Editing a nanobody against SpoVG

The target is the bacterial septation protein SpoVG: MNISEIRITLRDDNKLKGFASITIDNAFVIRGLKVIEGASGLFIAMPSRKRRDGTFQDIAHPINVETRELMERQVIAAYRKELQRVESGEIPPPERQGSFGGGNGDSVMEERF

The starting nanobody, numbered sequentially along its chain, is: DVQLVESGGGLVNPGGSLRLSCAASGRTFSTLSMGWFRQAPGKEREFVVAISSGGIIYDAVSLEGRFTISRDNAKNTVYLQINSLRPEDTAVYYCASVDSDLGDALRSRYAYDYWGQGTLVTVSS

Structure prediction before any mutation:
Amino acid sequence: MNISEIRITLRDDNKLKGFASITIDNAFVIRGLKVIEGASGLFIAMPSRKRRDGTFQDIAHPINVETRELMERQVIAAYRKELQRVESGEIPPPERQGSFGGGNGDSVMEERF
Amino acid sequence: DVQLVESGGGLVNPGGSLRLSCAASGRTFSTLSMGWFRQAPGKEREFVVAISSGGIIYDAVSLEGRFTISRDNAKNTVYLQINSLRPEDTAVYYCASVDSDLGDALRSRYAYDYWGQGTLVTVSS
């Protein structure tokens, strides 16, 4: 499995640092990944969907440790590059977000990535 | 810093019920998202259920609705009601918190900054 493209949308927030999408083998895209500042550093949350019975289920996720670690390393690296572009002035910084006014909690149901 | 203290664990028979409590202190409780995790011997810490600061509940699909979270902001306490207990529910149960909503990422143990010491639930076989 080869991640051929990663797109980052930065957030001005202390925990939810941004959203990501990944393209696999130039052929398949997964949207709605979250870049989060956890207790032990950055980590990536996979997209999920709320079912009619109220439970949440992953839309997509790695099924082995090697794939999970590879994906996390590459997405986090892309996040840091995007952050560096903001810090260098190449792109404008993200707009400020409220502490409790984040998204809907459903990461995949957004139509635009 | 947030301090979390779980209570209510113990030995129960299969099919029984148990209510765990987690008292939080150190920050404004209403801004915290709260989660319950469990760890059986030799296994990774597993997500059970979470409630965001905004009151949205995130359940583990595999637990079939047997685990219900609620919060009492006046008492700075979150609860875990466990019904229809099975021997495979035997684990140390941990309360966790983070001062952010984070949505469905609350299902990840990595999202949480503060953890309690855990309370043991043993379901007899």

All structures here are computed, so every effect on binding is a prediction, not a measurement.

Trial 1. What does Leu102Ile, in the binder's CDR3 loop, do to the starting design?

Prediction: The variant is about level by the score. Neither it nor the starting design can be placed on the target with confidence, so there are no contacts to compare. The starting design remains the reference, the best design so far, on which each trial is made.

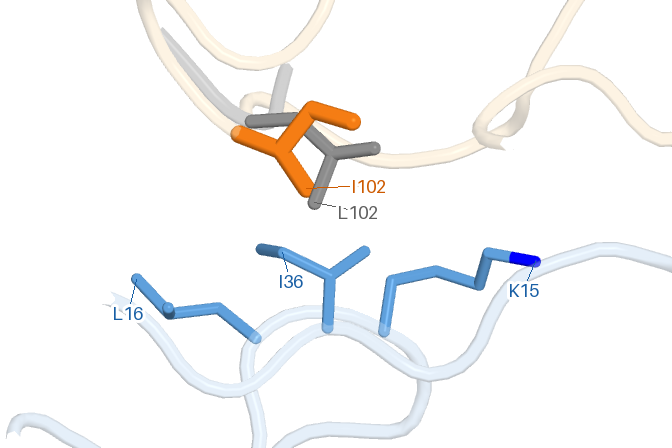
Leu102Ile near target Lys15, Leu16 and Ile36, with the old side chain gray, the new one orange and target residues blue. Here and below, any dashes link polar atoms that lie close in one sampled model; the description keeps to bonds found in a majority of the models.

Trial 2. What follows from Asp59Gln in CDR2?

Prediction: This edit is predicted to improve binding, and the variant becomes the reference. A credible pose now emerges, with Gln59 just brushing target Asp53, Thr55 and Phe56. Removing a negative charge near target Asp53 may help, but such faint contacts explain little.

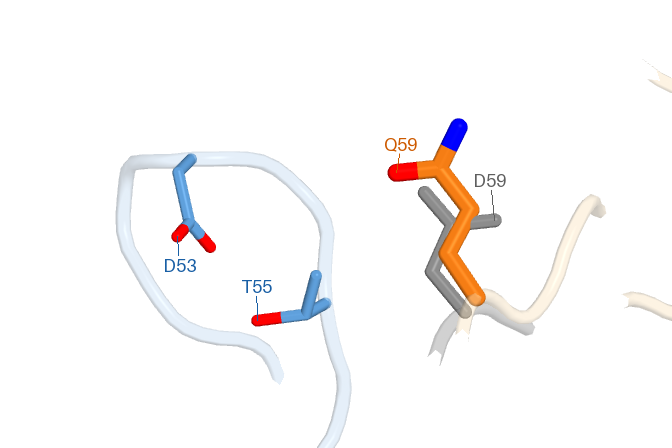
Asp59Gln beside target Asp53 and Thr55.

Trial 3. How do Tyr58Phe in CDR2 and Asp113Met in CDR3 fare together?

Prediction: The pair is far inferior by the score. In the reference, binder Tyr58 rests against target Phe56, and binder Asp113 forms a salt bridge with target Lys15. The edits remove a hydroxyl and a charge, and the pose becomes uncertain. Their separate effects are unknown.

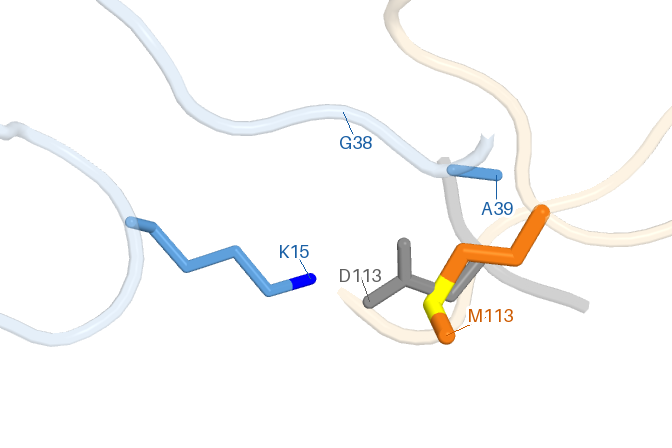
Asp113Met with target Lys15, Gly38 and Ala39.

Trial 4. What happens with Asp113Ala alone?

Prediction: It is predicted to impair binding, and no reliable pose remains. Alanine, like methionine, has no charge to pair with target Lys15, which suggests that the salt bridge helps hold CDR3 in place.

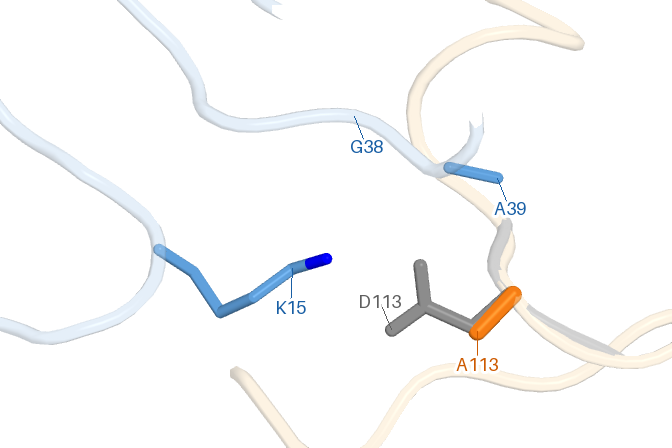
Asp113Ala laid onto the earlier design's pose, near target Lys15, Gly38 and Ala39.

Trial 5. How does Arg107Ser in CDR3 compare with the reference?

Prediction: By the score, it is inferior. Binder Arg107 hydrogen-bonds to target Ser48, lies against target Phe56 and makes a salt bridge with target Asp58. Short, neutral serine probably cannot replace that reach and charge, and the variant's placement is unresolved.

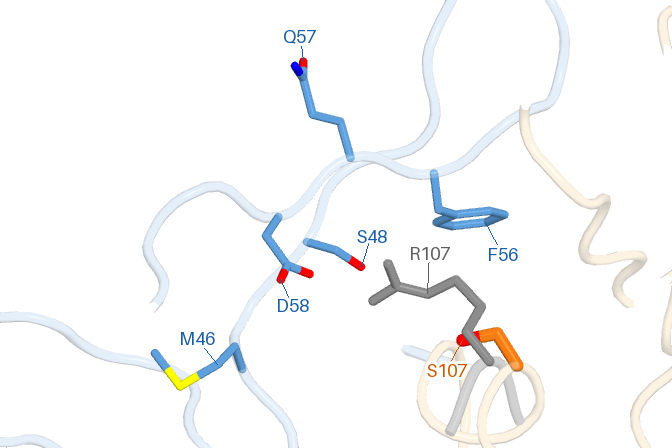
Arg107Ser among target Ser48, Phe56 and Asp58.

Trial 6. What is the effect of Gln59Asp in CDR2 with Tyr110Gly in CDR3?

Prediction: Together they are predicted to impair binding greatly, leaving no dependable pose. The first edit undoes the gain of trial 2, while the second removes a ring that sits against target Phe43 and makes the loop more flexible. Either could contribute.

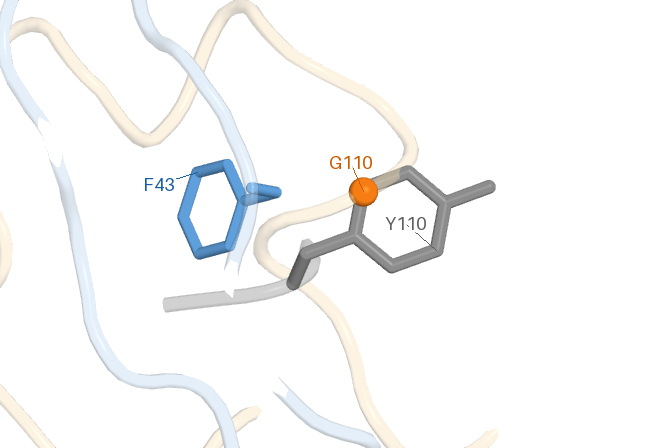
Tyr110Gly next to target Phe43.

Trial 7. What comes of combining Tyr58Trp in CDR2 with Leu102Asn in CDR3?

Prediction: The result is far inferior by the score, and its pose is uncertain. In the reference, binder Leu102 lies along target Lys15 while its backbone hydrogen-bonds to target Lys34. Polar asparagine may suit that packing poorly, or tryptophan may crowd target Phe56. This trial cannot separate the two.

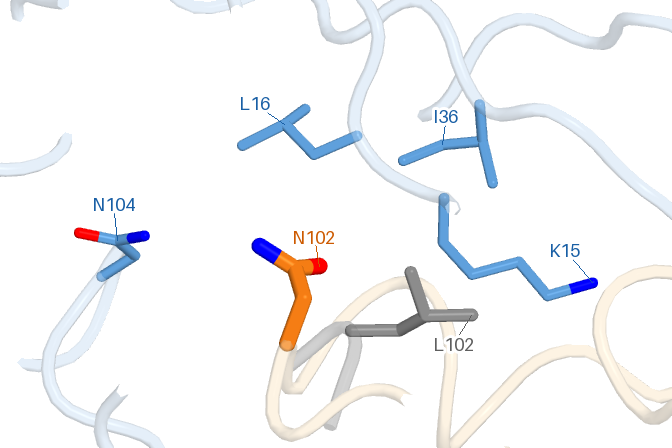
Leu102Asn near target Lys15, Leu16 and Ile36.

Trial 8. How does the binder respond to Arg107Tyr?

Prediction: A large impairment of binding is predicted, with no trustworthy pose. Tyrosine could in principle stack on target Phe56, but like serine it cannot form a salt bridge with target Asp58. Both results point to a need for a long, positively charged side chain.

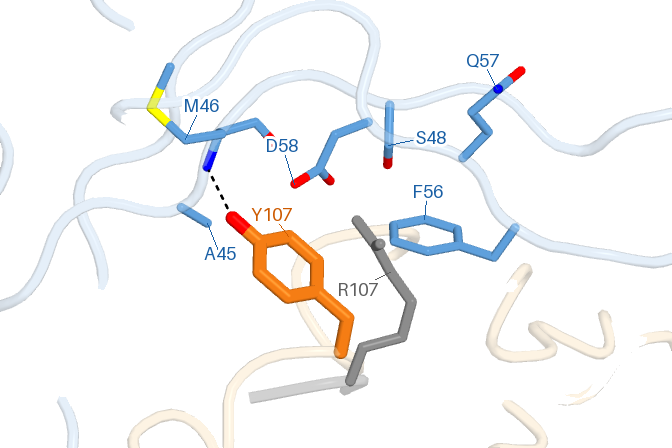
Arg107Tyr with target Ser48, Phe56 and Asp58.

Trial 9. What does Asp104Tyr in CDR3 do?

Prediction: This variant is far inferior by the score. Binder Asp104 forms a salt bridge with target Lys34 and both touches and hydrogen-bonds to target Ser48. With tyrosine the model finds no convincing placement, perhaps because the ring is too large for this polar site.

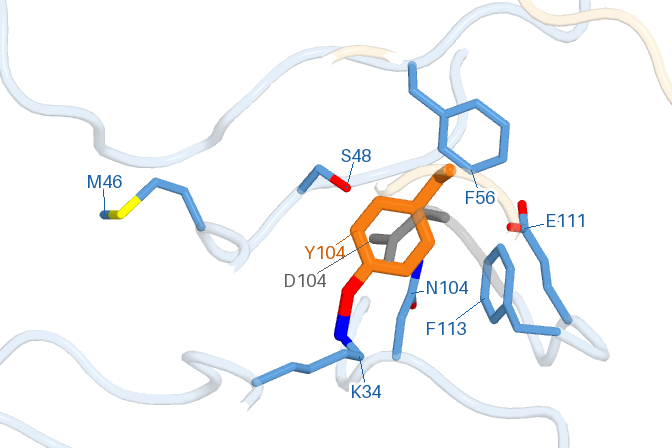
Asp104Tyr near target Lys34, Met46 and Ser48.

Trial 10. What about Asp104Gln together with Ser108Ala, both in CDR3?

Prediction: The combination is predicted to impair binding severely, and the pose is no longer clear. Glutamine is polar but longer than aspartate, so it may meet target Lys34 and Ser48 at a poor angle. Binder Ser108, which touches target Phe43, also loses its hydroxyl, so neither edit can be singled out.

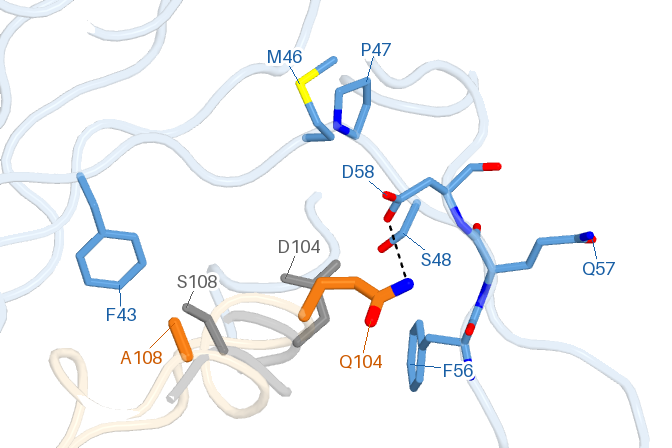
Asp104Gln and Ser108Ala with target Phe43, Ser48 and Phe56.

Trial 11. Where does Asp104Trp stand against the reference?

Prediction: It is far inferior by the score and has no reliable pose. As with tyrosine, a bulky ring replaces the small group that engages target Lys34 and Ser48, supporting the inference that room is limited here.

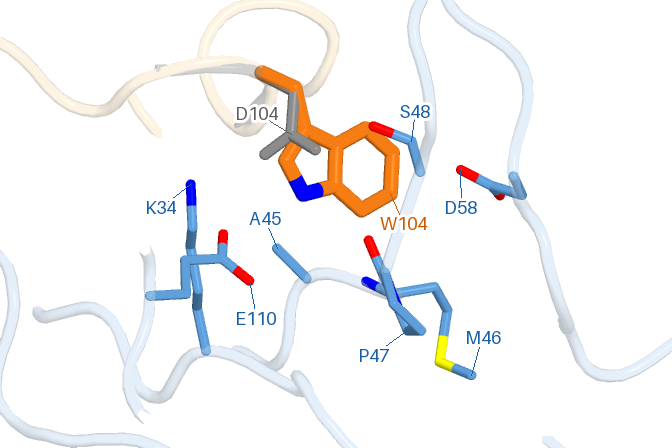
Asp104Trp laid onto the earlier design's pose, near target Lys34, Met46 and Ser48.

Trial 12. What results from Ser100Leu in CDR3?

Prediction: The edit is predicted to impair binding greatly. Binder Ser100 sits against target Lys15, the residue that also meets binder Leu102 and Asp113. A larger, nonpolar side chain may crowd this cluster, though the variant's pose is too uncertain to show it.

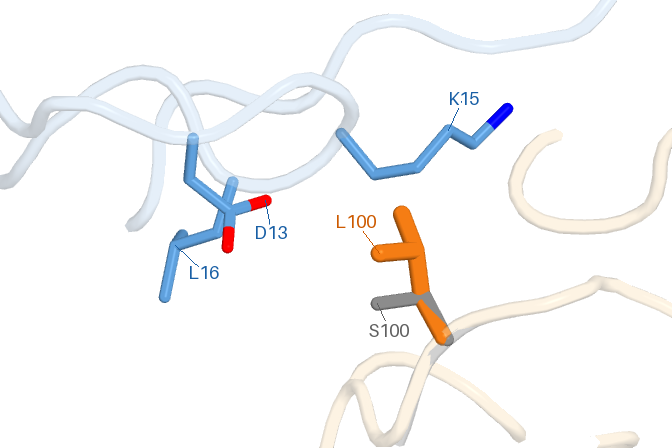
Ser100Leu laid onto the earlier design's pose, near target Asp13, Lys15 and Leu16.

Trial 13. How does Tyr112Met in CDR3 fare?

Prediction: By the score it is far inferior, and the pose cannot be trusted. Binder Tyr112 only grazes target Ala39, so its contacts do not explain the loss. The ring may instead support the shape of the loop.

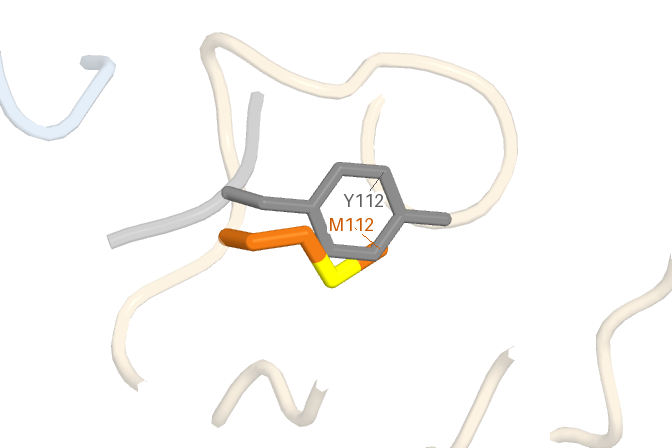
Tyr112Met, with no target residue close enough to be drawn.

Trial 14. What happens when Leu102Ile is paired with Tyr110Lys?

Prediction: The pair is superior by the score and is carried forward as the reference. Binder Ile102 keeps leucine's contacts with target Lys15 and Lys34 and adds packing against target Ile36, which binder Ala105 now touches too. Binder Lys110 still lies on target Phe43 and gains a backbone-to-backbone hydrogen bond with target Ala39.

The loop seems to seat more closely, but neither edit can take the credit. Leu102Ile alone changed little in trial 1, though that design lacked Gln59.

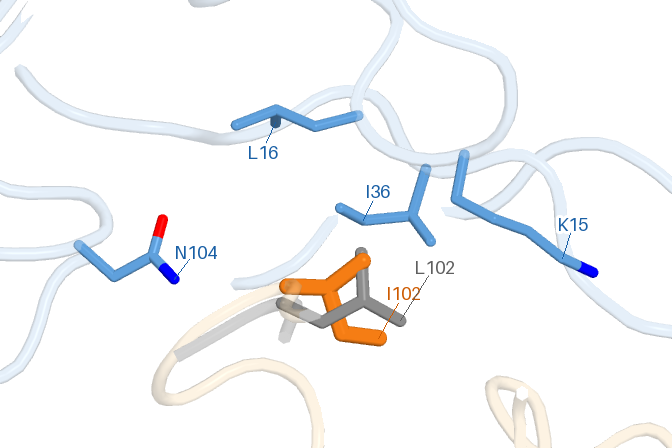
Leu102Ile beside target Lys15, Leu16 and Ile36.

Trial 15. What is the effect of Tyr112Trp?

Prediction: Binding is predicted to stay about the same, and the reference is kept. Tryptophan, like tyrosine, makes only glancing contact with target Ala39. Set beside the methionine result, this suggests that an aromatic ring here serves the binder's own structure.

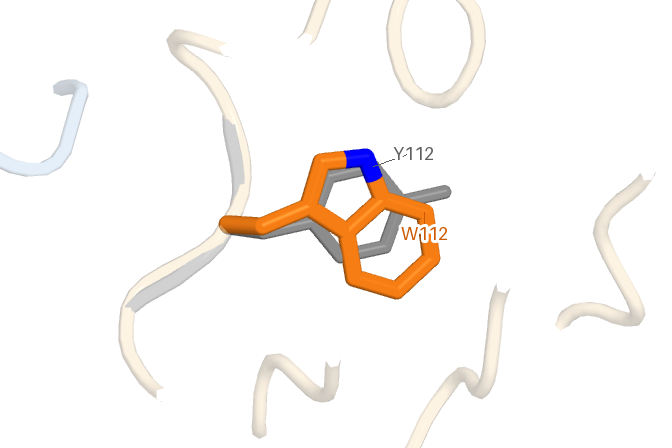
Tyr112Trp, with no target residue near enough to appear.

Trial 16. How does Tyr58His in CDR2 compare?

Prediction: It is inferior by the score. Histidine still rests on target Phe56, and binder Asp104 gains packing against target Ser48, but binder Arg107 loses its hydrogen bond to that serine. The smaller, more polar ring may be a poorer partner for phenylalanine, although the contacts do not settle the cause.

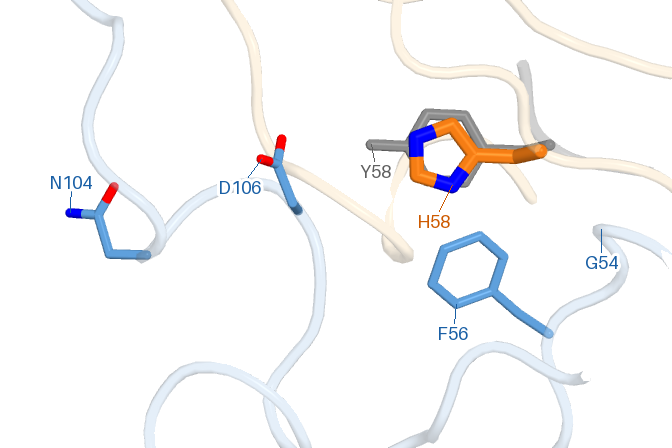
Tyr58His with target Phe56, Asn104 and Asp106.

Trial 17. What do Ile102Met and Asp104Ala do together?

Prediction: They are predicted to impair binding greatly, and no secure pose is found. Alanine cannot make the side-chain bonds to target Lys34 and Ser48, while flexible methionine may fit target Lys15 and Ile36 less snugly than isoleucine. The share of each is unknown.

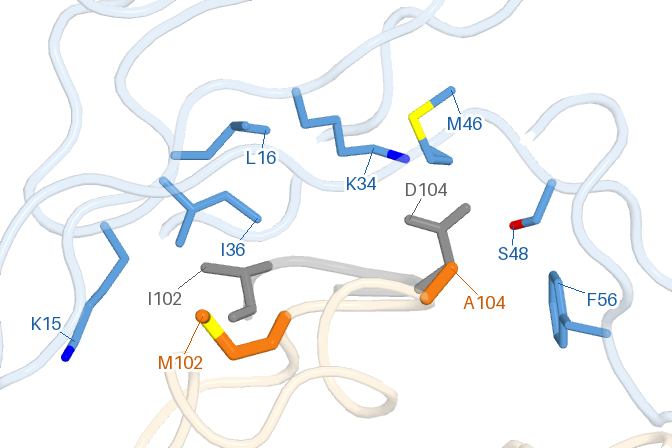
Ile102Met and Asp104Ala among target Lys15, Lys34, Ile36 and Ser48.

Trial 18. What follows from Asp104Asn?

Prediction: The edit is predicted to improve binding, and it joins the reference. Binder Asn104 trades the salt bridge with target Lys34 for a hydrogen bond, keeps the bond to target Ser48 and adds one to the backbone of target Met46. It also nestles against target Ser48 and Asp106, bonding to the latter through its own backbone.

Elsewhere, binder Ile56 now touches target Phe56, and binder Tyr58 hydrogen-bonds to target Asn104 and Asp106, while binder Arg107 lets go of target Ser48. Asparagine keeps aspartate's size, adds a hydrogen-bond donor and drops a charge that could repel target Asp106. Taken with the other edits here, this suggests that a short, polar shape matters more than charge.

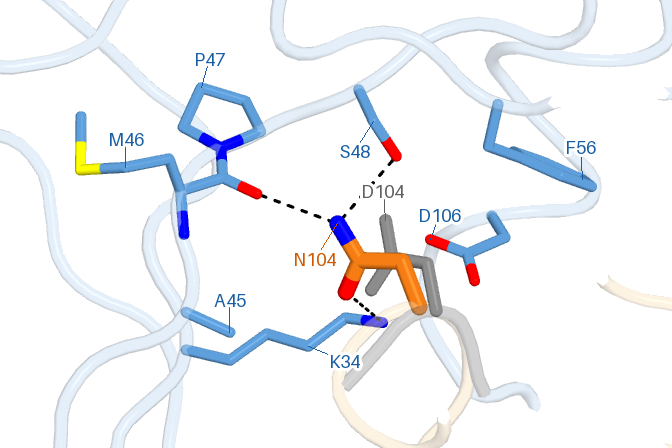
Asp104Asn with target Lys34, Met46, Ser48 and Asp106.

Trial 19. How does Asp101Tyr in CDR3 fare?

Prediction: The variant is far inferior by the score. Binder Asp101 touches target Asn104 and hydrogen-bonds to it. A large ring probably disrupts that close polar contact, and the pose becomes uncertain.

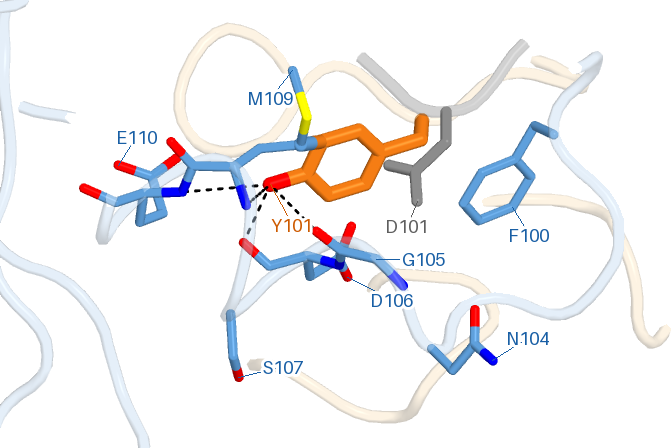
Asp101Tyr near target Asn104, Gly105 and Asp106.

The best design overall is that of trial 18, which carries Asp59Gln, Leu102Ile, Asp104Asn and Tyr110Lys. It is far superior to the start by the score, and its interface is modelled with moderate confidence.

Its sequence is: DVQLVESGGGLVNPGGSLRLSCAASGRTFSTLSMGWFRQAPGKEREFVVAISSGGIIYQAVSLEGRFTISRDNAKNTVYLQINSLRPEDTAVYYCASVDSDIGNALRSRKAYDYWGQGTLVTVSS

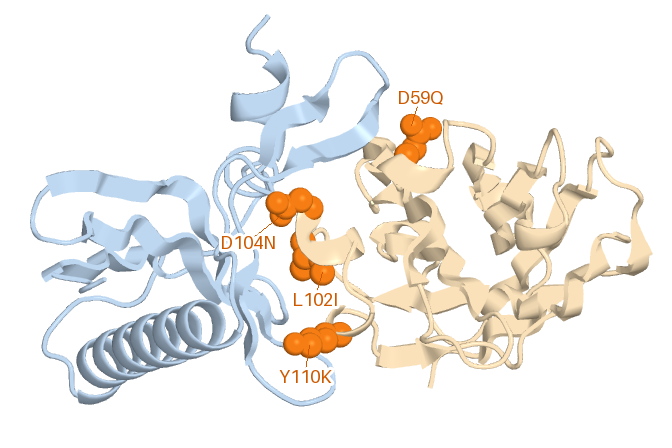
The whole final complex, with the target pale blue, the binder pale orange and the side chains that differ from the start as orange spheres.

The predictions favor an interface carried mainly by CDR3, with two charge pairs: binder Asp113 with target Lys15, and binder Arg107 with target Asp58. They favor short polar side chains at binder positions 101 and 104, with aspartate at 101 facing target Asn104, and asparagine at 104 linking target Lys34, Met46, Ser48 and Asp106. Binder position 100 appears to need a small residue beside target Lys15.

For packing, the favored design sets binder Ile102 and Ala105 against target Ile36, and binder Ala105, Ser108, Lys110 and Ala111 around target Phe43. In CDR2, binder Ile56 and Tyr58 cover target Phe56, and glutamine is preferred to aspartate at 59. The predictions argue against bulky side chains at binder positions 100, 101 and 104, removing the charge at 107 or 113, histidine at 58, and giving up the aromatic ring at 112.